The target was a lipocalin-like domain-containing protein from Gemmatimonas.

Target sequence: MTGSFIACGNDSPTESDGLSGTYIATTLRITPTGQASIDALAQGGSMTVVINDNRSTGGSLTLPAVVTGGAALTASLAGTAVQTGGTIRFQHSADTFVRDLTFTVGAGVLTVTDQAAGSARFTIRLSRQ

Starting minibinder sequence: NITFSADMSDEEYEEALEKFAKKMEERMKKGLGAFFGYMLFFYEYIKRDLKRRLREKRKKKKQ

A model of the two together, with the target as the first chain:
């Protein structure tokens, strides 16, 4: 391989090239134990996660009072992302339920399907923009 | 109304958390306990985040 213009075409970009970006929740459903599920996006909530090439993160989680049962909540999702094979976890400074979830990595999406965290279950789809 | 955000002082955050806890208590007394478990879920995360904020404040005081 030394000094060759024959591109070693088998050297594909790393997994990091397929993960970085700005993700916006297109599904955010919360089902507290023993309660009806809530479509947080339909109620005006939002979730944005930015994943940088170095695996630092940014973004925010916003939940209106109708979702929480009595208080509007806005939290920063700044921190780091840790990938293990086909999954990713977030290590944000703010202590939110997002820290307790394991997302499955897909083509341009990060998903959680009916996964328990604390006393609730979550279904989330983060779609890369 | 009750709001939790990153730009609040620690005192404002604590006051908001006390109001939220009081609202949960009032709903239990009125027999609206169907929403209690869900308010409790968010209360626990908000309380944990306040604890983190206070730890960070102590670390800054060392400087």
């Amino acid at each position: 391989m030394t000094g060759s213009f024959i591109a070693c075409g088998n050297d594909s970009p790393t997994e990091s090239d397929g993960l970085s970006g700005t993700y916006i929740a297109t599904t955010l459903r919360i089902t507290p134990t023993g309660q009806a599920s809530i479509d947080a996006l339909a109620q005006g909530g939002s979730m944005t996660v930015v994943i940088n090439d170095n695996r630092s993160t940014g973004g925010s989680l916003t939940l209106p009072a109708v979702v929480t049962g009595g208080a509007a909540l806005t939290a920063s999702l700044a921190g780091t992302a840790v990938q293990t094979g086909g999954t990713i976890r977030f290590q944000h400074s703010a202590d939110t339920f997002v820290r307790d979830l394991t997302f499955t990595v897909g083509a341009g999406v990060l998903t959680v399907t009916d996964q328990a965290a604390g006393s609730a279950r979550f279904t989330i789809r983060l779609s890369r923009q | 109304n009750i709001t939790f955000s990153a730009d609040m002082s620690d005192e404002e955050y604590e006051e908001a958390l006390e109001k939220f806890a009081k609202k949960m208590e009032e709903r239990m007394k009125k027999g609206l306990g169907a929403f209690f478990g869900y308010m409790l879920f968010f209360y626990e995360y908000i309380k944990r985040d306040l604890k983190r904020r206070l730890r960070e404040k102590r670390k800054k005081k060392k400087q």

All structures and binding outcomes here came from computed predictions, and none was measured.

The first step swapped Asp49Glu in the binder's second helix, and the complex was predicted to form more readily. Aspartate had packed against target Asp95 and hydrogen-bonded to its backbone. Glutamate kept the bond, perhaps reaching it more comfortably with an extra methylene. Binder Tyr38 also gained a hydrogen bond to the backbone of target Ile38, and binder Phe41 met target Phe97. The swap was kept.

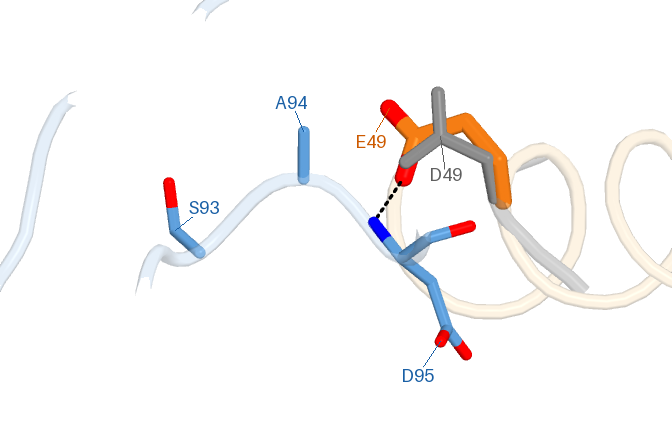
Asp49Glu near target Ser93, Ala94 and Asp95, with the old side chain gray, the new one orange and target residues blue. In every panel, a dashed line is a polar contact in that particular model; only those that persist from model to model count as bonds in the text.

The next step paired Lys23Leu in the first helix with Phe35Tyr in the second. In simulations, this variant was predicted to bind more favorably than the best design so far. Leucine replaced lysine's hydrogen bond to the backbone of target Gly70 with packing against that residue, which may suit an exposed glycine. Tyrosine gave up phenylalanine's contacts with target Val66 and Gly69, and binder Tyr38 lost its new bond. Both swaps were carried forward, though neither could be credited alone.

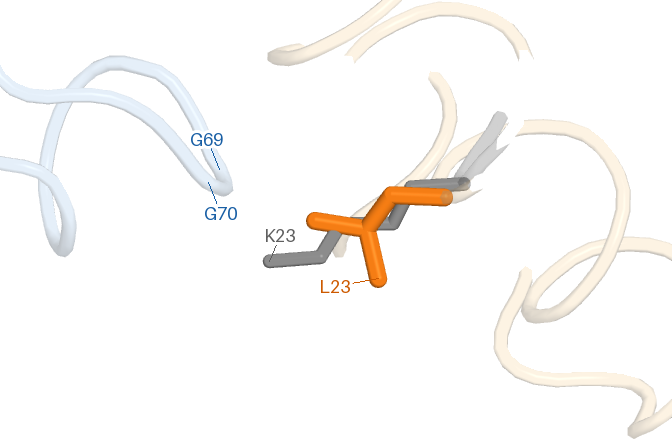
Lys23Leu beside target Gly69 and Gly70.

When Glu49Tyr was introduced, predicted binding weakened greatly. Glutamate had rested against target Ala94 while bonding to the Asp95 backbone, but the variant could not be placed reliably on the target. A bulky ring was probably a poor substitute at this loop, and Glu49 stayed.

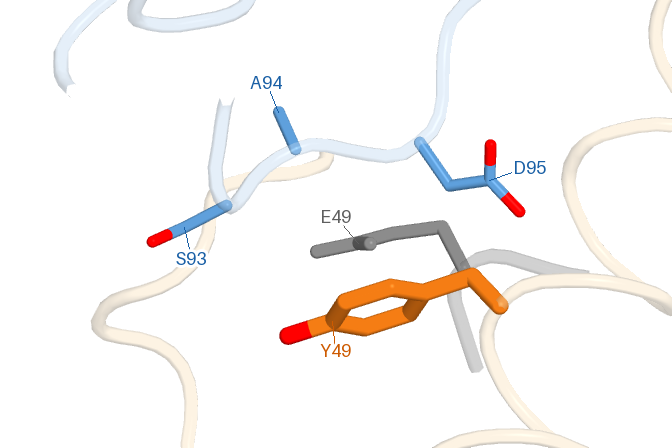
Glu49Tyr near target Ser93, Ala94 and Asp95.

With Ala6Val and Ala34Gly together, the binder was expected to bind far less avidly. Ala6, in the loop after the binder's strand, had shared a backbone hydrogen bond with target Thr74, while Ala34 in the second helix only grazed target Gln35. No dependable complex emerged. Branched valine may have crowded the strand pairing, or glycine may have loosened the helix. Both were discarded.

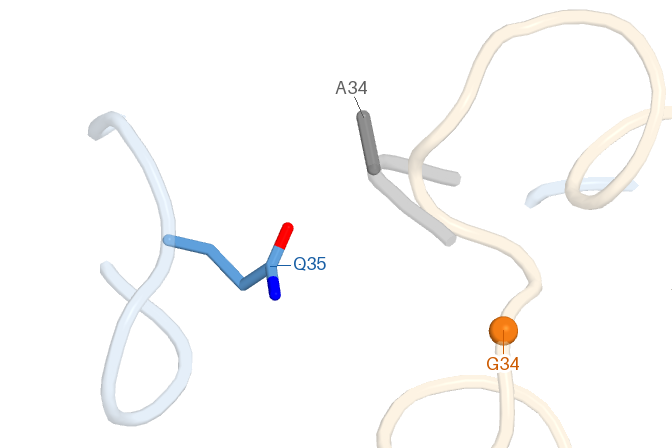
Ala34Gly near target Gln35, with the variant laid onto the earlier design's pose.

Upon the swap Glu49Lys, the complex was predicted to form much less readily, and its arrangement became uncertain. A positive charge might seem a natural partner for target Asp95, but glutamate had been bonding to that residue's backbone. Lysine cannot accept a hydrogen bond as a carboxylate does, which may explain the loss.

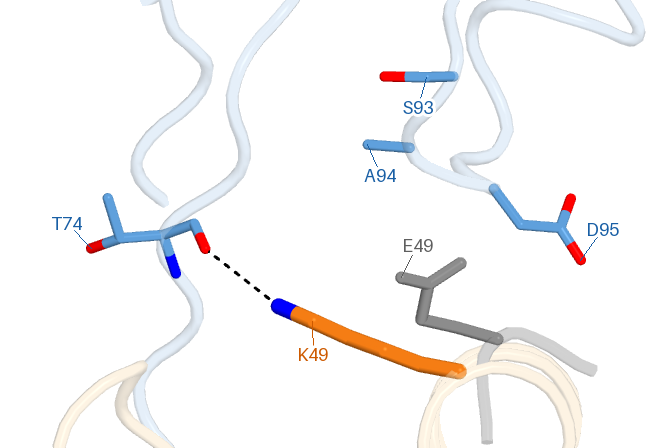
Glu49Lys with target Thr74, Ser93, Ala94 and Asp95.

In simulations, a variant combining Leu23Lys and Phe41Arg was predicted to bind far less favorably than the best design so far and had no trustworthy binding geometry. Leu23 had lain against target Gly70, and Phe41, in the second helix, against target Phe97, Ser119, Ala120 and Phe122. Since earlier designs had accommodated Lys23, a charge in this largely nonpolar patch was the likelier cause, although it was not tested alone.

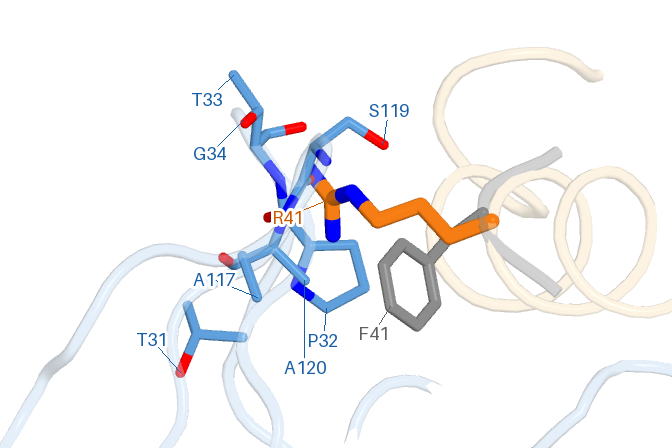
Phe41Arg near target Pro32, Ala117, Ser119 and Ala120, with the variant laid onto the earlier design's pose.

When Ala34Val was introduced, predicted binding stayed about the same. Both side chains merely brushed target Gln35, so the added bulk apparently found nothing to grip. Alanine was retained.

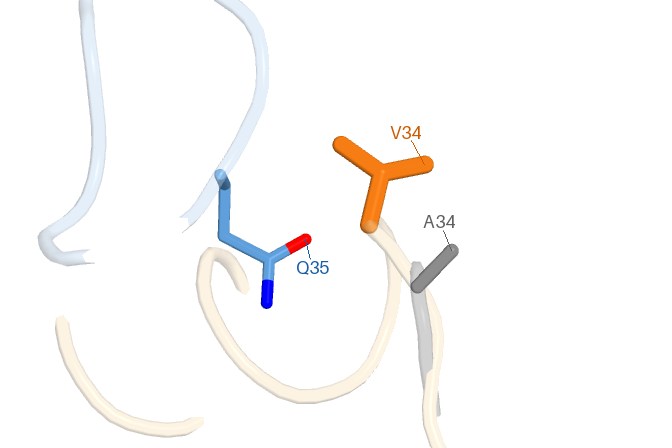
Ala34Val beside target Gln35.

With Ala6Ser, the binder was expected to bind far more avidly. Serine preserved the backbone bond to target Thr74, added packing against Ala75 and Ser76, and hydrogen-bonded to the Ser76 backbone. A small hydroxyl seemed well suited to extending the contact along this strand. Elsewhere, binder Phe41 gained target Ile30 and Pro32, binder Phe42 traded target Leu63 and Val67 for Leu73, and binder Phe4 let go of Leu73. This became the best design so far.

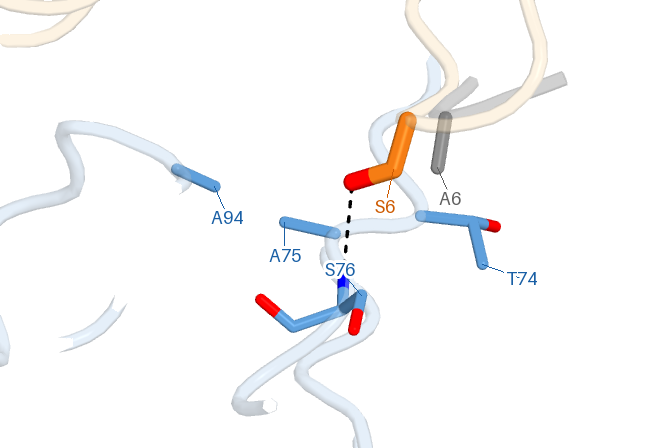
Ala6Ser with target Thr74, Ala75, Ser76 and Ala94.

Upon the swap Tyr35Glu, the complex was predicted to form less readily. Either residue made only glancing contact with target Gly69, so the contacts did not explain the decline. Tyr35 stayed.

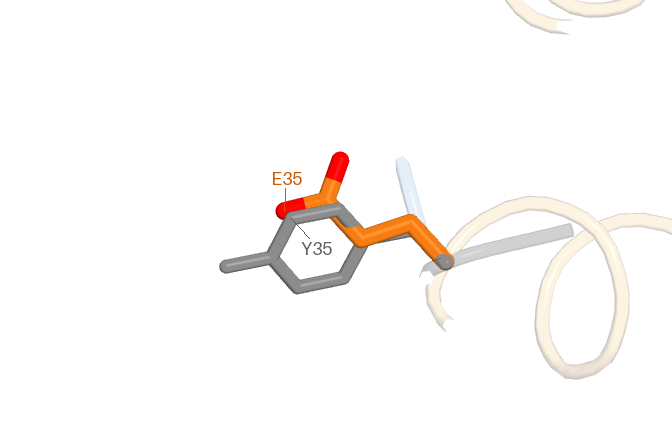
Tyr35Glu, with no target residue close enough to be drawn.

In simulations, the Thr3Val variant, altered in the binder's strand, was computed to bind far less favorably than the best design so far. Both residues scarcely reached target Ala72, and the differences lay elsewhere. Binder Ser6 lost its packing on target Ser76, binder Phe41 lost target Ile30 and Pro32, and binder Phe42 returned to target Leu63 and Val67. Much of the rearrangement seen with Ala6Ser was thus undone, for no obvious local reason, and the swap was dropped.

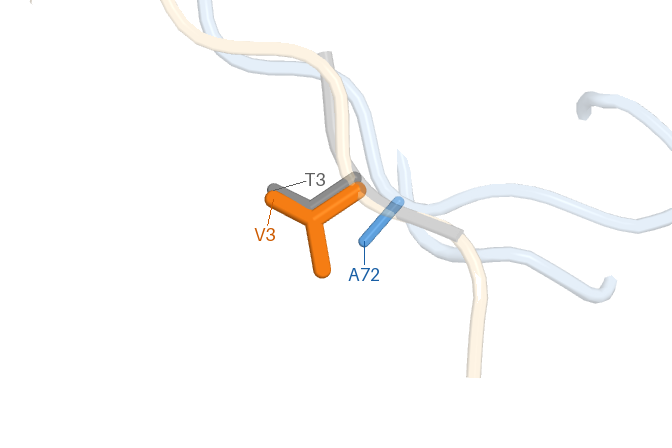
Thr3Val beside target Ala72.

When Ile46Gln was introduced into the second helix, predicted binding improved. Isoleucine had made no consistent contact, and glutamine only skimmed target Leu73. A polar side chain may have suited a partly exposed position, but the contacts offered little explanation. Gln46 was carried forward.

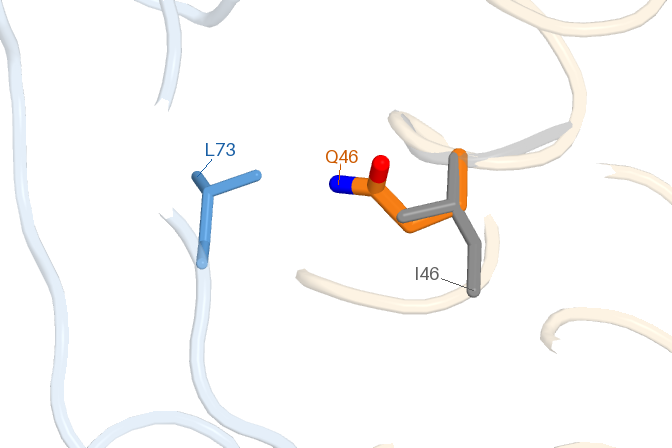
Ile46Gln near target Leu73.

With Gly33Glu, also in the second helix, the binder was expected to bind much as before. Glycine and glutamate alike stayed at the fringe of target Gln35, suggesting room for a charge but no partner for it. The swap was not adopted.

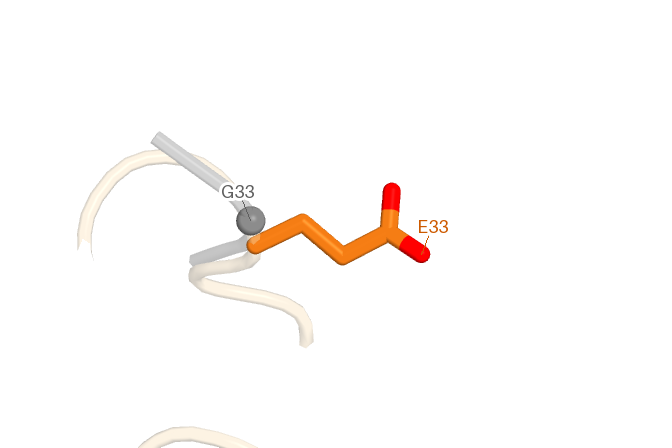
Gly33Glu, with no target residue close enough to be drawn.

Upon the swap Tyr45Thr in the second helix, the complex was predicted to form far less readily. Tyrosine had packed against target Thr96, Phe97 and Asp100 and hydrogen-bonded to Asp100. Threonine, probably too short to fill that space, touched only Asp95. Binder Ser6 also lost packing on target Ala75 and Ser76. New backbone bonds from binder Ala34 and Gly37 to target Gln35 and Ser119, respectively, did not make up the difference.

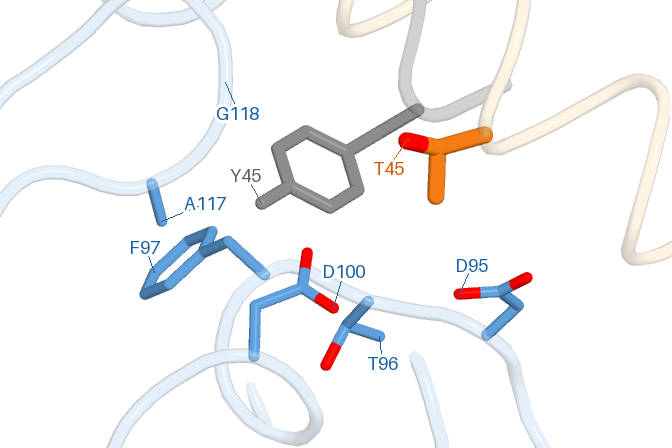
Tyr45Thr with target Asp95, Thr96, Phe97, Asp100, Ala117 and Gly118.

Thr3Val was then tried again, now alongside Gln46, and in simulations the variant was predicted to bind about as favorably as the best design so far. Contact with target Ala72 remained marginal, and this time the wider interface held. The earlier penalty may have depended on the surrounding sequence or on variability in the prediction. Thr3 was retained.

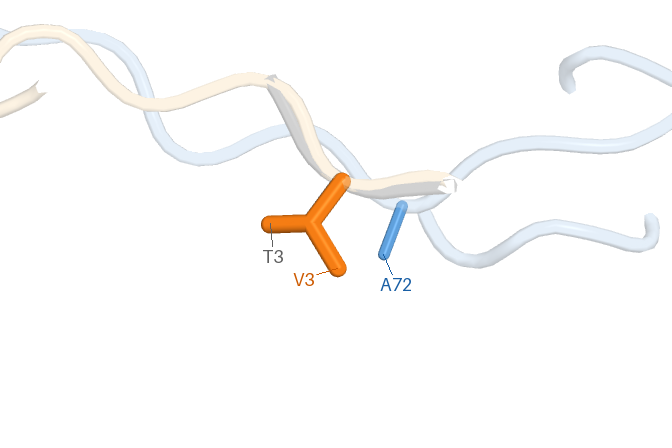
Thr3Val near target Ala72, in the design carrying Gln46.

When Glu49Arg was introduced, predicted binding weakened sharply. Arginine hardly met target Asp95, and glutamate's bond to that backbone was gone. Binder Arg52 gained a salt bridge with Asp95 but came close to the like-charged target Arg99. Binder Ser6, Phe41 and Arg48 lost packing on target Ser76, Ser119 and Asp95, respectively. Together with the tyrosine and lysine results, this suggested that the position preferred a carboxylate.

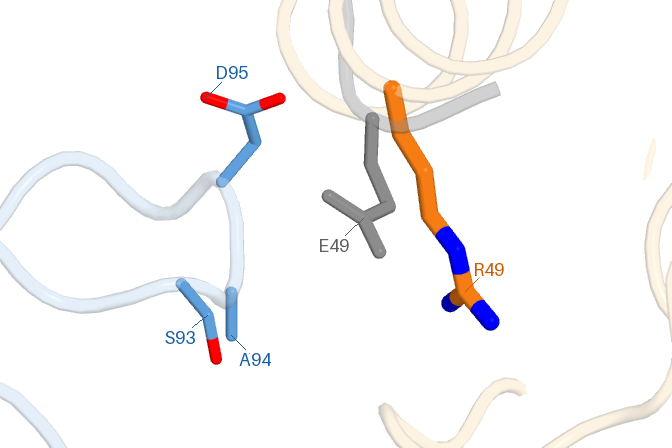
Glu49Arg near target Ser93, Ala94 and Asp95.

With Tyr43Lys and Tyr45Phe together in the second helix, the binder was expected to bind far less avidly, and no reliable placement was found. Tyr43 had made no lasting target contact, though it may have supported the binder's fold. Phe45 lacked the hydroxyl that had bonded to target Asp100. This step alone could not separate the two effects, and neither swap was kept.

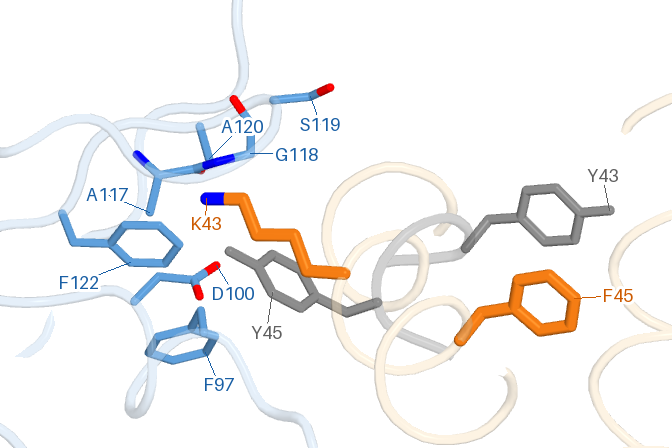
Tyr45Phe and Tyr43Lys, with target Phe97, Asp100, Ala117 and Phe122 among the residues drawn and the variant laid onto the earlier design's pose.

Upon the swap Ser5Tyr in the binder's strand, the complex was predicted to form much less readily. Tyrosine packed against target Thr74, which serine had only grazed, but neighboring binder Ser6 lost its packing on target Ser76. The ring may have displaced a more valuable contact than it made, and Ser5 stayed.

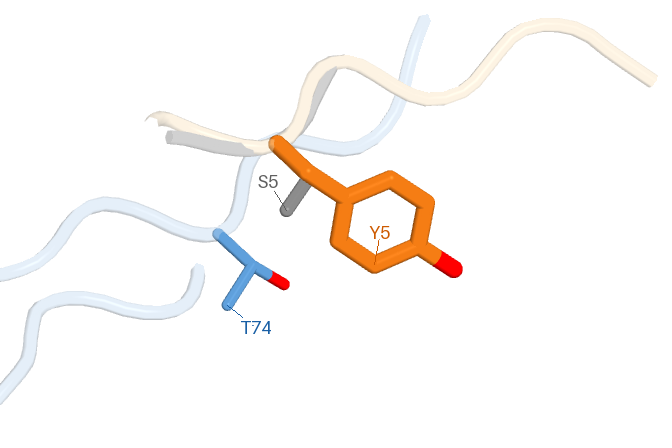
Ser5Tyr beside target Thr74.

In simulations, a variant pairing Lys19Arg with Tyr45Phe was computed to bind about as favorably as the best design so far. Neither residue at position 19, in the first helix, engaged the target consistently. Phe45 lost the contacts with target Asp100 but kept Thr96 and Phe97 and added Ala117 and Gly118. The ring therefore seemed to matter more than its hydroxyl, which cast suspicion on Tyr43Lys in the earlier pairing without proving it responsible. Neither swap was adopted.

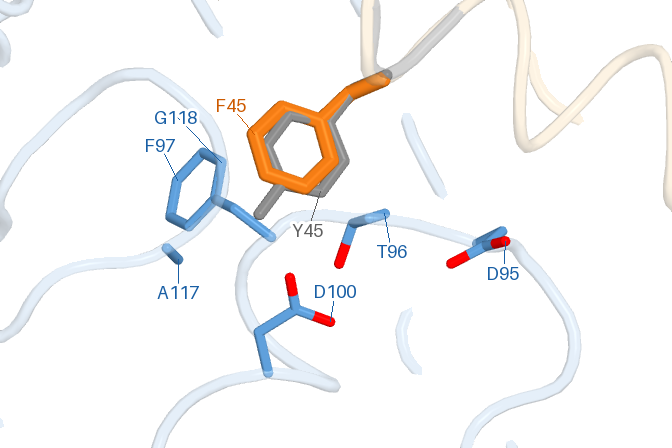
Tyr45Phe with target Asp95, Thr96, Phe97, Asp100, Ala117 and Gly118.

The best design overall carried Ala6Ser, Lys23Leu, Phe35Tyr, Ile46Gln and Asp49Glu. It was predicted to bind far better than the starting design, with a confidently modelled interface.

Final sequence: NITFSSDMSDEEYEEALEKFAKLMEERMKKGLGAYFGYMLFFYEYQKRELKRRLREKRKKKKQ

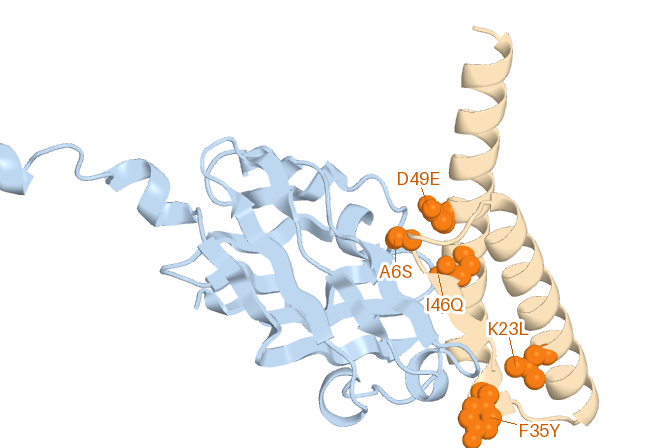
The final complex, with the target pale blue, the binder pale orange and side chains that differ from the start shown as orange spheres.

The predictions favored a binder that paired backbones with the target's strand, joining binder Ile2 and Phe4 to target Ala72 and Thr74, with a small hydroxyl at position 6 reaching target Ser76. Packing on Ser76 disappeared in several of the poorest variants. Binder Phe20, Leu23 and Met39 covered target Gly69 to Ala71 with nonpolar side chains, while Arg27 bonded to the Gly69 backbone.

Along the second helix, the favored designs had aromatic rings at positions 38, 41, 42 and 45. Binder Tyr38 met target Pro32, Gln35 and Ile38, Phe41 lay against Ile30, Pro32 and Phe122, Phe42 against Thr68, Ala71 and Leu73, and Tyr45 against Thr96 and Phe97. Polar residues completed the interface: binder Arg48 formed salt bridges with target Asp95 and Asp100, and Glu49 and Arg52 bonded to the backbones of Asp95 and Ser93. Glutamine was preferred to isoleucine at 46, while positions 33 and 34 tolerated larger residues without gain.

The predictions argued against tyrosine or a positive charge at 49, a short side chain at 45, a bulky ring at 5 and glutamate at 35. On the weaker evidence of paired swaps, they also cautioned against arginine at 41, lysine at 43, and valine at 6 combined with glycine at 34.